# Designing a minibinder against SarZ

A tyrosine on one of the helices of SarZ, an HTH-type transcriptional regulator from Bacillota, stood out at the binding site, offering both an aromatic face and a hydroxyl group.

Target sequence: MSDKYDPIRLRNQLCYPLYLCAKEVTRRYTPILEKLELTYTQYVVMMYLWEQDGCTVNQMSSALMLDPSTLTPLLKKLESKGYIRRTRSETDERSLNIVLTETGDALKDEALSVPEQMKCCIGLTPEEGATFCGLIMKILKNIEDTEKE

Starting binder, 66 residues: DDDEALFADPEGMTIHILWLLIEFSRFYAEGMSEEEREEFESLVMRHMRKAYERRKAKKKAKKKKQ

Co-folded model of the target and the binder:
């Protein structure tokens, strides 16, 4: 590809480094979460339940913005690990209730170390982290301001 | 595995990245005022909702083409 096409090369795109960073941060969770037997997405689901035990699949889907088709196999894995139970709703048989087991609820105590370990991996000072969030906010606001409709 | 599936489509990837940004802001909450954190999370959640609704609309349209 000639130099005039540099602006459209993959390595020069704004989104590619952000995408790669997100994937690498997710990957860094893996060794940390291994002791809990969770993937990152399973960890997100568990964090939701630790704050909001007892929900339907539809409530979880809406709150986490994960389709039921994505959640169902993930929830089956969490159930097989003994962290949750899935039961049919008495008022709507198509609706599944998700509740923590005693083991799943207790897992939050082991999870207390995850944020600190991730902060060490990321390696930003509090000031640098706040600056980064401010810049992200500026970008997201600008996207809203320039959107059609 | 589970995490790789989230990166399989653009809207799923967007939602995943926006969740990471929520977690990031919580990691560095002491460097932000309560008002800044609330504004950040509200803004991120708003964009995440838009991405989720676009993803649902695409899946609905895809079913109709079958």
């Amino acid at each position: 590809m000639s130099d005039k096409y540099d602006p459209i090369r993959l390595r020069n795109q704004l989104c590619y480094p952000l995408y790669l960073c997100a994937k690498e941060v997710t990957r860094r969770y893996t060794p940390i979460l291994e002791k809990l037997e969770l993937t990152y997405t399973q960890y997100v689901v568990m964090m939701y339940l630790w704050e909001q035990d007892g929900c339907t699949v539809n409530q979880m889907s809406s709150a986490l913005m994960l389709d039921p088709s994505t959640l169902t196999p993930l929830l089956k894995k969490l159930e097989s690990k003994g962290y949750i139970r899935r039961t049919r709703s008495e008022t709507d048989e198509r609706s599944l209730n998700i509740v923590l087991t005693e083991t799943g609820d207790a897992l939050k105590d082991e999870a207390l170390s995850v944020p600190e370990q991730m902060k060490c991996c990321i390696g930003l000072t509090p000031e640098e982290g706040a600056t980064f969030c401010g810049l992200i906010m500026k970008i997201l606001k600008n996207i809203e301001d320039t959107e059609k409709e | 595995d589970d995490d790789e599936a989230l990166f399989a489509d653009p809207e799923g990837m967007t939602i995943h990245i926006l969740w990471l940004l929520i977690e990031f802001s919580r990691f560095y909450a002491e460097g932000m005022s309560e008002e800044e954190r609330e504004e950040f999370e509200s803004l991120v959640m708003r964009h995440m909702r838009k991405a989720y609704e676009r993803r649902k609309a695409k899946k609905k349209a895809k079913k109709k083409k079958q």

The binder's first helix lay beside that tyrosine, target Tyr40. Its second ran past the ring to a largely nonpolar surface around target Ile122 and Phe132, and its third reached from target Met137 across to the loop carrying Met65 and Asp67. All structures and outcomes came from comparing computed models, and nothing was measured. Each design was built on, and judged against, the best one so far, called the incumbent.

## Phe7Arg and His16Phe

Phe7Arg and His16Phe together gave a higher predicted affinity than the starting binder. On the second helix, Phe16 gave up the histidine's hydrogen bond to target Thr26 but still lay against Thr26 and Tyr40. On the first, Phe7 had rested on target Lys23, whereas Arg7 only grazed Thr26. Binder Trp19 also gained contacts with target Tyr40 and Val44. A nonpolar ring may suit the surface beside Tyr40, though neither substitution was tested alone. Both were carried forward.

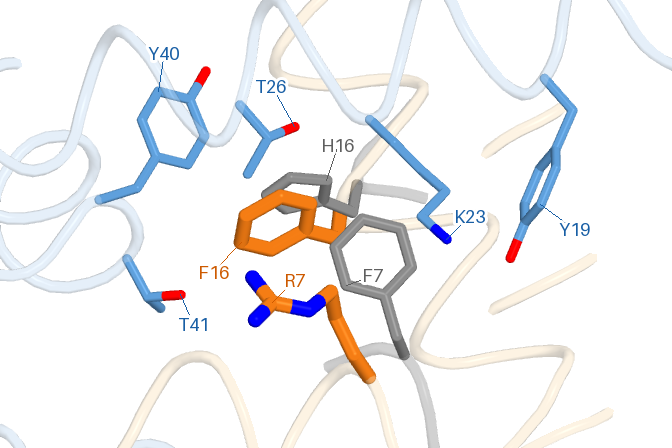
His16Phe and Phe7Arg, with old side chains in gray, new ones in orange, and target Tyr19, Lys23, Thr26, Tyr40 and Thr41 in blue. In every panel, a dashed line is a polar contact in that particular model; the text goes by what most predictions agree on, which may be fewer bonds.

## Phe16Leu and Ser25Thr

With Phe16Leu and Ser25Thr, predicted affinity was lower, and the incumbent stayed. Leu16 still met target Tyr40 but no longer reached Thr26, while Thr25, like the serine, hardly engaged target Cys133. The likelier explanation is that leucine covered less of this surface than the ring had.

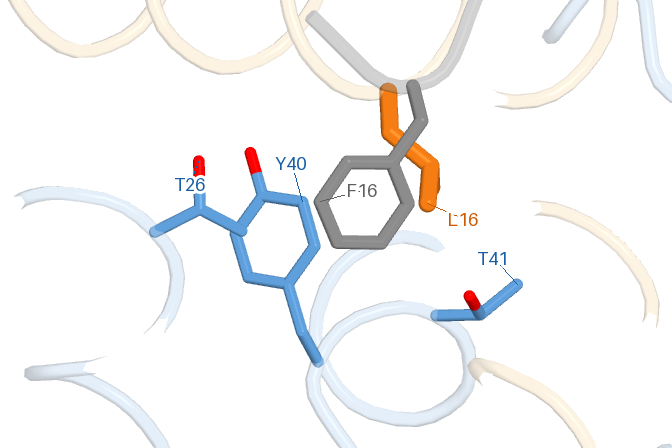
Phe16Leu beside target Thr26, Tyr40 and Thr41.

## Lys50Gln and Arg55Lys

The third-helix pair Lys50Gln and Arg55Lys lowered predicted affinity and was dropped. Arg55 had formed a salt bridge with target Asp67 and a hydrogen bond with Thr70; lysine merely brushed Asp67. Gln50 lost what had been marginal contact with target Glu144 and Glu147. Since position 55 stayed positive, arginine's reach and branched hydrogen-bonding group may have mattered.

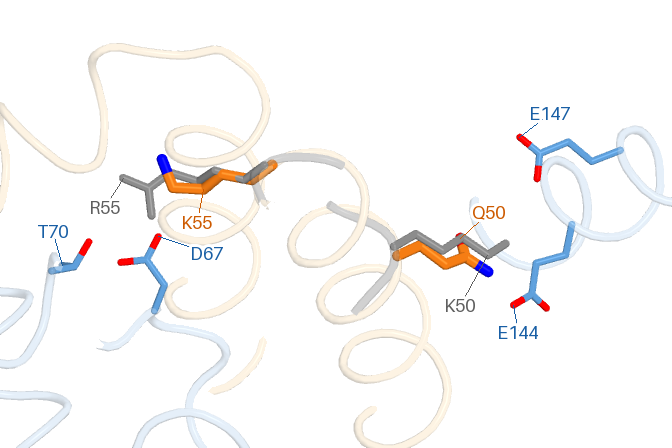
Arg55Lys and Lys50Gln with target Asp67, Thr70, Glu144 and Glu147.

## Phe40Tyr and Arg55Tyr

Combining Phe40Tyr with Arg55Tyr left predicted affinity lower than the incumbent's. The binder's new tyrosine at position 40 met the same target residues as the phenylalanine, Cys133, Ile136 and Met137, but brought a hydroxyl to a nonpolar patch. Tyr55 lost the arginine's bonds to target Asp67 and Thr70. Either change could have been costly, and neither was kept.

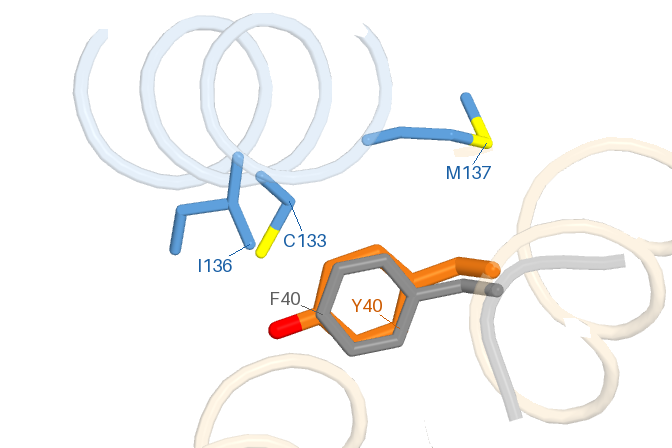
Binder Phe40Tyr against target Cys133, Ile136 and Met137.

## Tyr28Phe

Tyr28Phe left predicted affinity about the same and was not adopted. Near the end of the second helix, the ring still lay across target Ile122, Leu124, Thr125 and Gly129, losing only Pro126. The hydroxyl apparently contributed little.

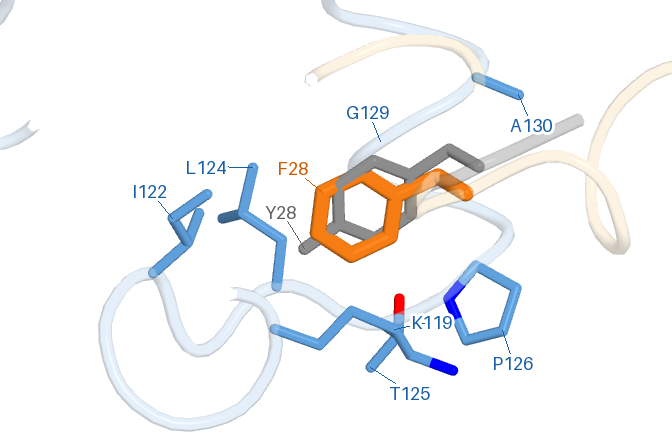
Tyr28Phe with target Ile122, Leu124, Thr125, Pro126 and Gly129.

## Trp19Met

Predicted affinity hardly moved with Trp19Met, so tryptophan stayed. The indole had touched target Tyr40, Val44 and Leu64 and donated a hydrogen bond to the Leu64 backbone. Methionine retained the Val44 contact and the bond from its own main chain to Tyr40. A flexible nonpolar side chain seemed sufficient at this point on the second helix.

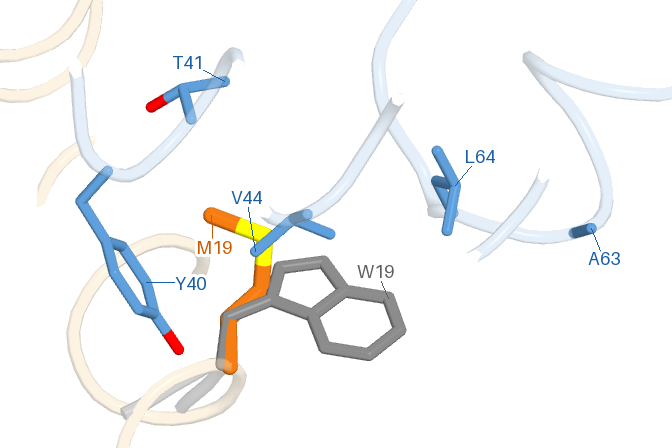
Trp19Met among target Tyr40, Val44 and Leu64.

## Asp2Ile

Asp2Ile gave a lower predicted affinity and was discarded. At the start of the first helix, the aspartate had made a salt bridge with target Lys77, hydrogen-bonded to Gln42 and leaned on Leu74. Isoleucine could make neither polar interaction and only skimmed target Thr70, Pro73 and Leu74. As a lone substitution, it pointed to the value of the carboxylate.

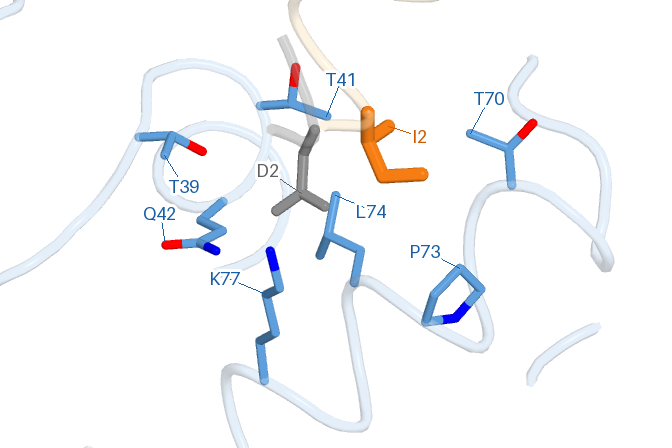
Asp2Ile near target Gln42, Thr70, Pro73, Leu74 and Lys77.

## Tyr28Arg and Tyr52His

The design carrying Tyr28Arg and Tyr52His was lower in predicted affinity, leaving the incumbent in place. Arg28 exchanged broad ring contacts for a hydrogen bond to the target Leu124 backbone and a position against Lys119, another positive charge. His52 stayed on the target's Met65 to Asp67 loop, bonding to the Met65 backbone instead of Ser61. Lost packing and repulsion at position 28 are plausible causes, though the histidine may have contributed.

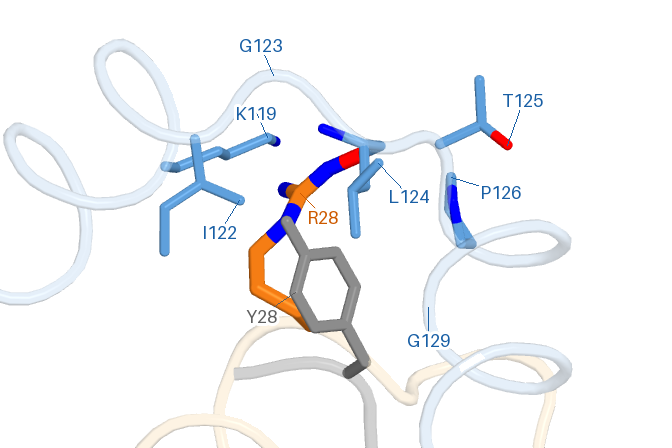
Tyr28Arg with target Lys119, Ile122, Leu124, Thr125 and Gly129.

## Leu6Tyr

Leu6Tyr made no appreciable difference to predicted affinity and was not retained. Tyrosine kept the leucine's contact with target Leu66, reached Thr41 and hydrogen-bonded to the Leu64 backbone. However, binder Asp3 and Trp19 lost hydrogen bonds with target Tyr40, so gains and losses may have cancelled.

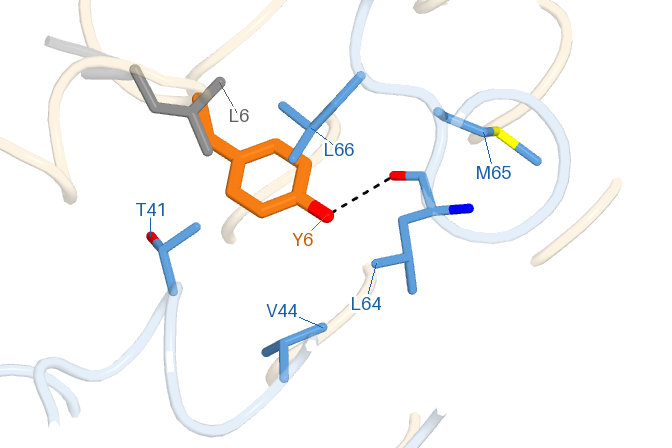
Leu6Tyr beside target Thr41, Leu64 and Leu66.

## Leu6Pro and Glu39Tyr

Predicted affinity fell with Leu6Pro and Glu39Tyr, and both were dropped. Pro6 touched target Thr70 in place of Leu66, and proline, lacking an amide hydrogen, may have disturbed the first helix. On the third, Tyr39 stayed against target Met137 but lost the glutamate's salt bridge to Lys141. The two effects could not be separated.

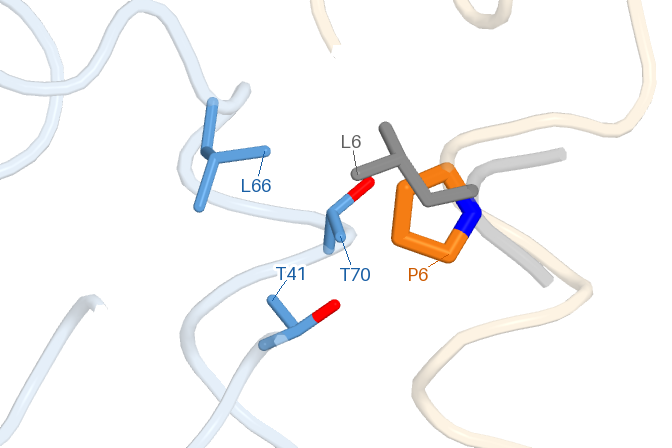
Leu6Pro with target Thr41, Leu66 and Thr70.

## Arg49Phe and Lys59Arg

After Arg49Phe and Lys59Arg, predicted affinity was essentially unchanged, and the incumbent remained. Phe49 rested on target Met65 as the arginine had. Arg59 preserved the salt bridge to target Asp67 but not the hydrogen bond to Ser69. Either basic residue seemed able to serve this end of the third helix.

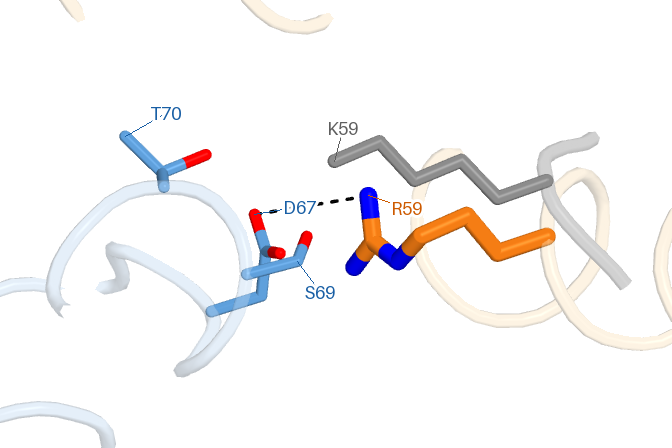
Lys59Arg near target Asp67, Ser69 and Thr70.

## Asp2Tyr and Arg7His

Asp2Tyr with Arg7His produced a lower predicted affinity and was set aside. Tyr2 lay against target Thr70, Pro73 and Leu74, without the bonds to Gln42 and Lys77. His7, like the arginine, scarcely reached target Thr26. Taken with Asp2Ile, this suggested that nonpolar contact could not replace the aspartate's polar interactions.

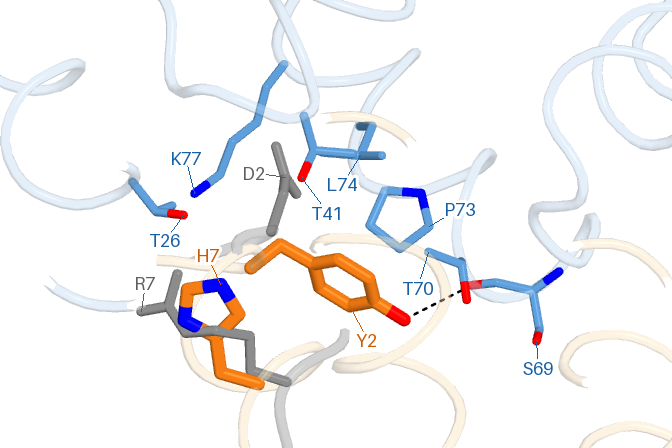
Asp2Tyr and Arg7His with target Thr26, Thr70, Pro73, Leu74 and Lys77.

## Phe27Met

Phe27Met raised predicted affinity, and this design became the incumbent. Methionine met the same target residues as the ring: Pro115, Met118, Lys119 and Ile122. Its neighbours on the second helix gained contacts, Phe24 with target Gly129 and Tyr28 with target Lys119. The slimmer, more flexible side chain may have let this stretch of helix settle more closely.

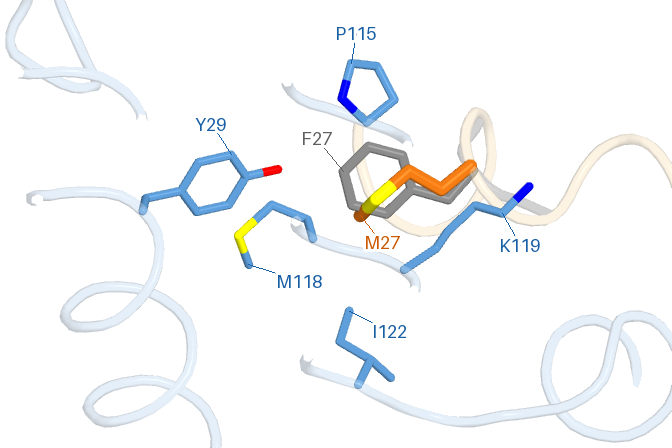
Phe27Met among target Pro115, Met118, Lys119 and Ile122.

## Ser25Gly

With Ser25Gly, predicted affinity held roughly level, and serine was retained. Both residues made only glancing contact with target Cys133, consistent with a position at the margin of the interface.

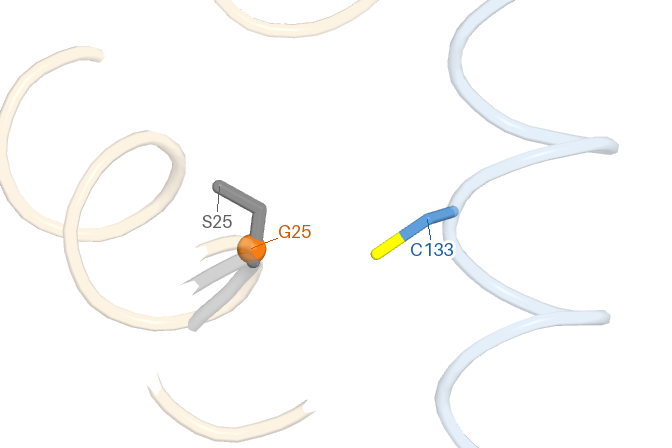
Ser25Gly beside target Cys133.

## Trp19Met and Glu23Asp

Trp19Met and Glu23Asp together roughly matched the incumbent's predicted affinity and did not replace it. Met19 again lost the contacts with target Leu64. Glu23 had rested on target Met47, whereas the shorter aspartate lay against Tyr40 and hydrogen-bonded to it. A gain might have offset a loss, but Trp19Met alone had been neutral, so the contacts did not settle the matter.

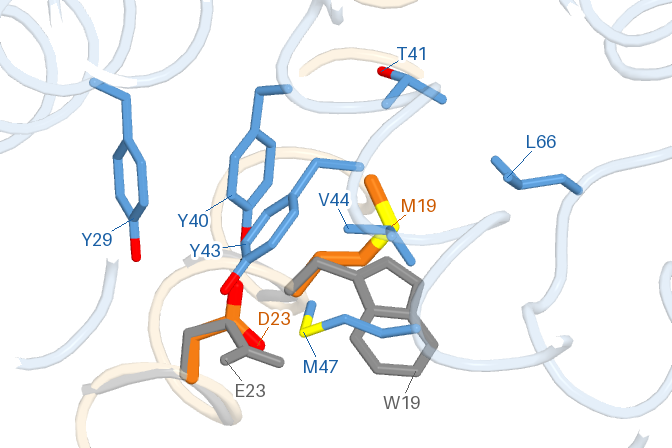
Trp19Met and Glu23Asp with target Tyr29, Tyr40, Val44 and Met47.

## Glu23Asp and Lys60Ala

Predicted affinity was higher with Glu23Asp and Lys60Ala, and both entered the incumbent. Asp23 again traded target Met47 for contact and a hydrogen bond with Tyr40, this time with binder Trp19 in place. Position 60, on the third helix, had no stable target contact as lysine or alanine. The aspartate was the visible change at the interface, but it had brought no net gain alongside Met19, and an indirect effect of Ala60 remained possible.

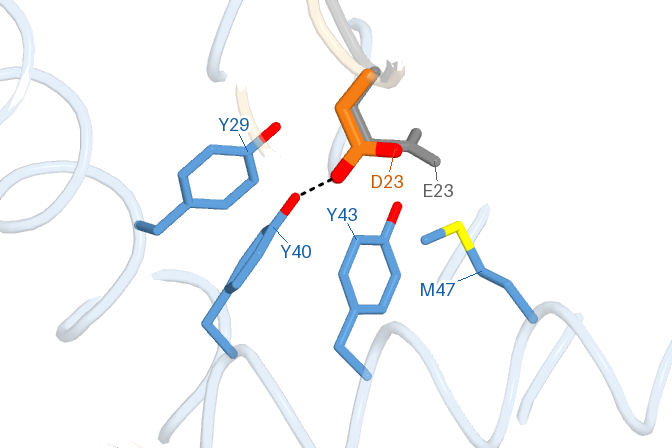
Glu23Asp among target Tyr29, Tyr40, Tyr43 and Met47.

## Asp3Glu and Leu6Met

Asp3Glu and Leu6Met lowered predicted affinity and were not kept. Asp3 had nestled against target Thr39 and Tyr40, hydrogen-bonding to the backbone of Tyr40 and Thr41, much as aspartate often caps the start of a helix. Glutamate bonded to the Thr39 and Thr41 side chains but lost the backbone bonds, and binder Asp2 let go of target Gln42. Met6 kept the contact with target Leu66, making the longer acid the likelier cause.

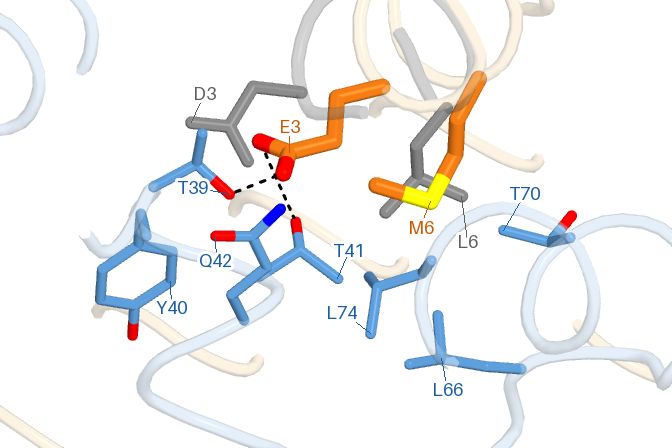
Asp3Glu and Leu6Met with target Thr39, Tyr40, Thr41, Gln42 and Leu66.

## Asp2Gln and Met45Ser

For Asp2Gln with Met45Ser, predicted affinity came out lower, and the incumbent stood. Neutral Gln2 touched target Pro73 and Leu74 but lost the bonds to Lys77 and Gln42. On the third helix, the small serine lost the methionine's contact with target Met65. The result fitted the other substitutions at position 2, although either loss could have contributed.

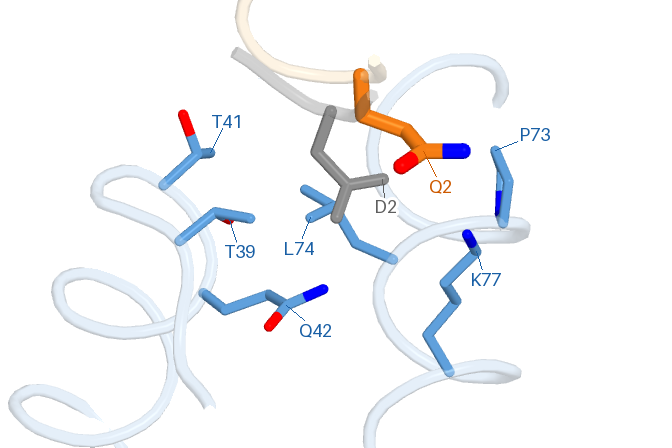
Asp2Gln near target Gln42, Pro73, Leu74 and Lys77.

## The final design

The best design carried Phe7Arg, His16Phe, Glu23Asp, Phe27Met and Lys60Ala. Its predicted affinity was far higher than the starting binder's, and its interface was modelled with confidence.

Final sequence: DDDEALRADPEGMTIFILWLLIDFSRMYAEGMSEEEREEFESLVMRHMRKAYERRKAKKAAKKKKQ

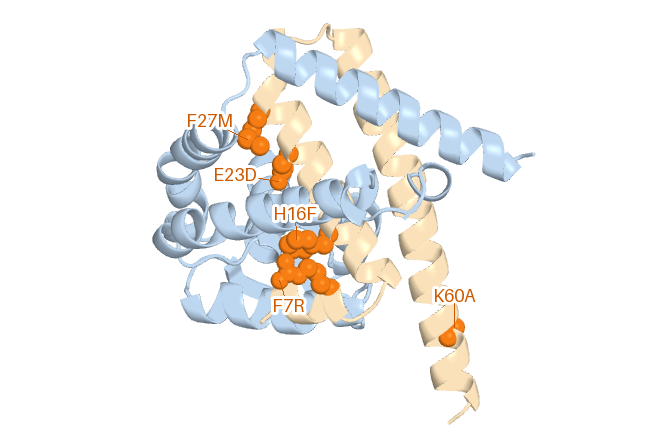
The final complex, with the target in pale blue, the binder in pale orange and side chains that differ from the start as orange spheres.

## What SarZ wants from a binder

Around target Tyr40, the predictions favored phenylalanine at binder position 16 and short acids at 3 and 23, although each was tested only in paired substitutions. Position 19 accepted tryptophan or methionine. Aspartate was favored at position 2, facing target Lys77 and Gln42: every design that replaced it had lower predicted affinity.

On the nonpolar surface around target Ile122, the predictions preferred methionine to phenylalanine at binder position 27 and accepted either tyrosine or phenylalanine at 28. Binder Phe24 and Leu43 extended the hydrophobic face, though neither was varied. Opposite target Asp67, the models favored arginine at 55 and tolerated either basic residue at 59.

The predictions argued against removing the charge at binder position 2. Less certainly, because the substitutions came in pairs, they also disfavored a longer acid at 3, proline at 6, a smaller side chain at 16, lysine or tyrosine at 55, and a positive charge at 28 beside target Lys119.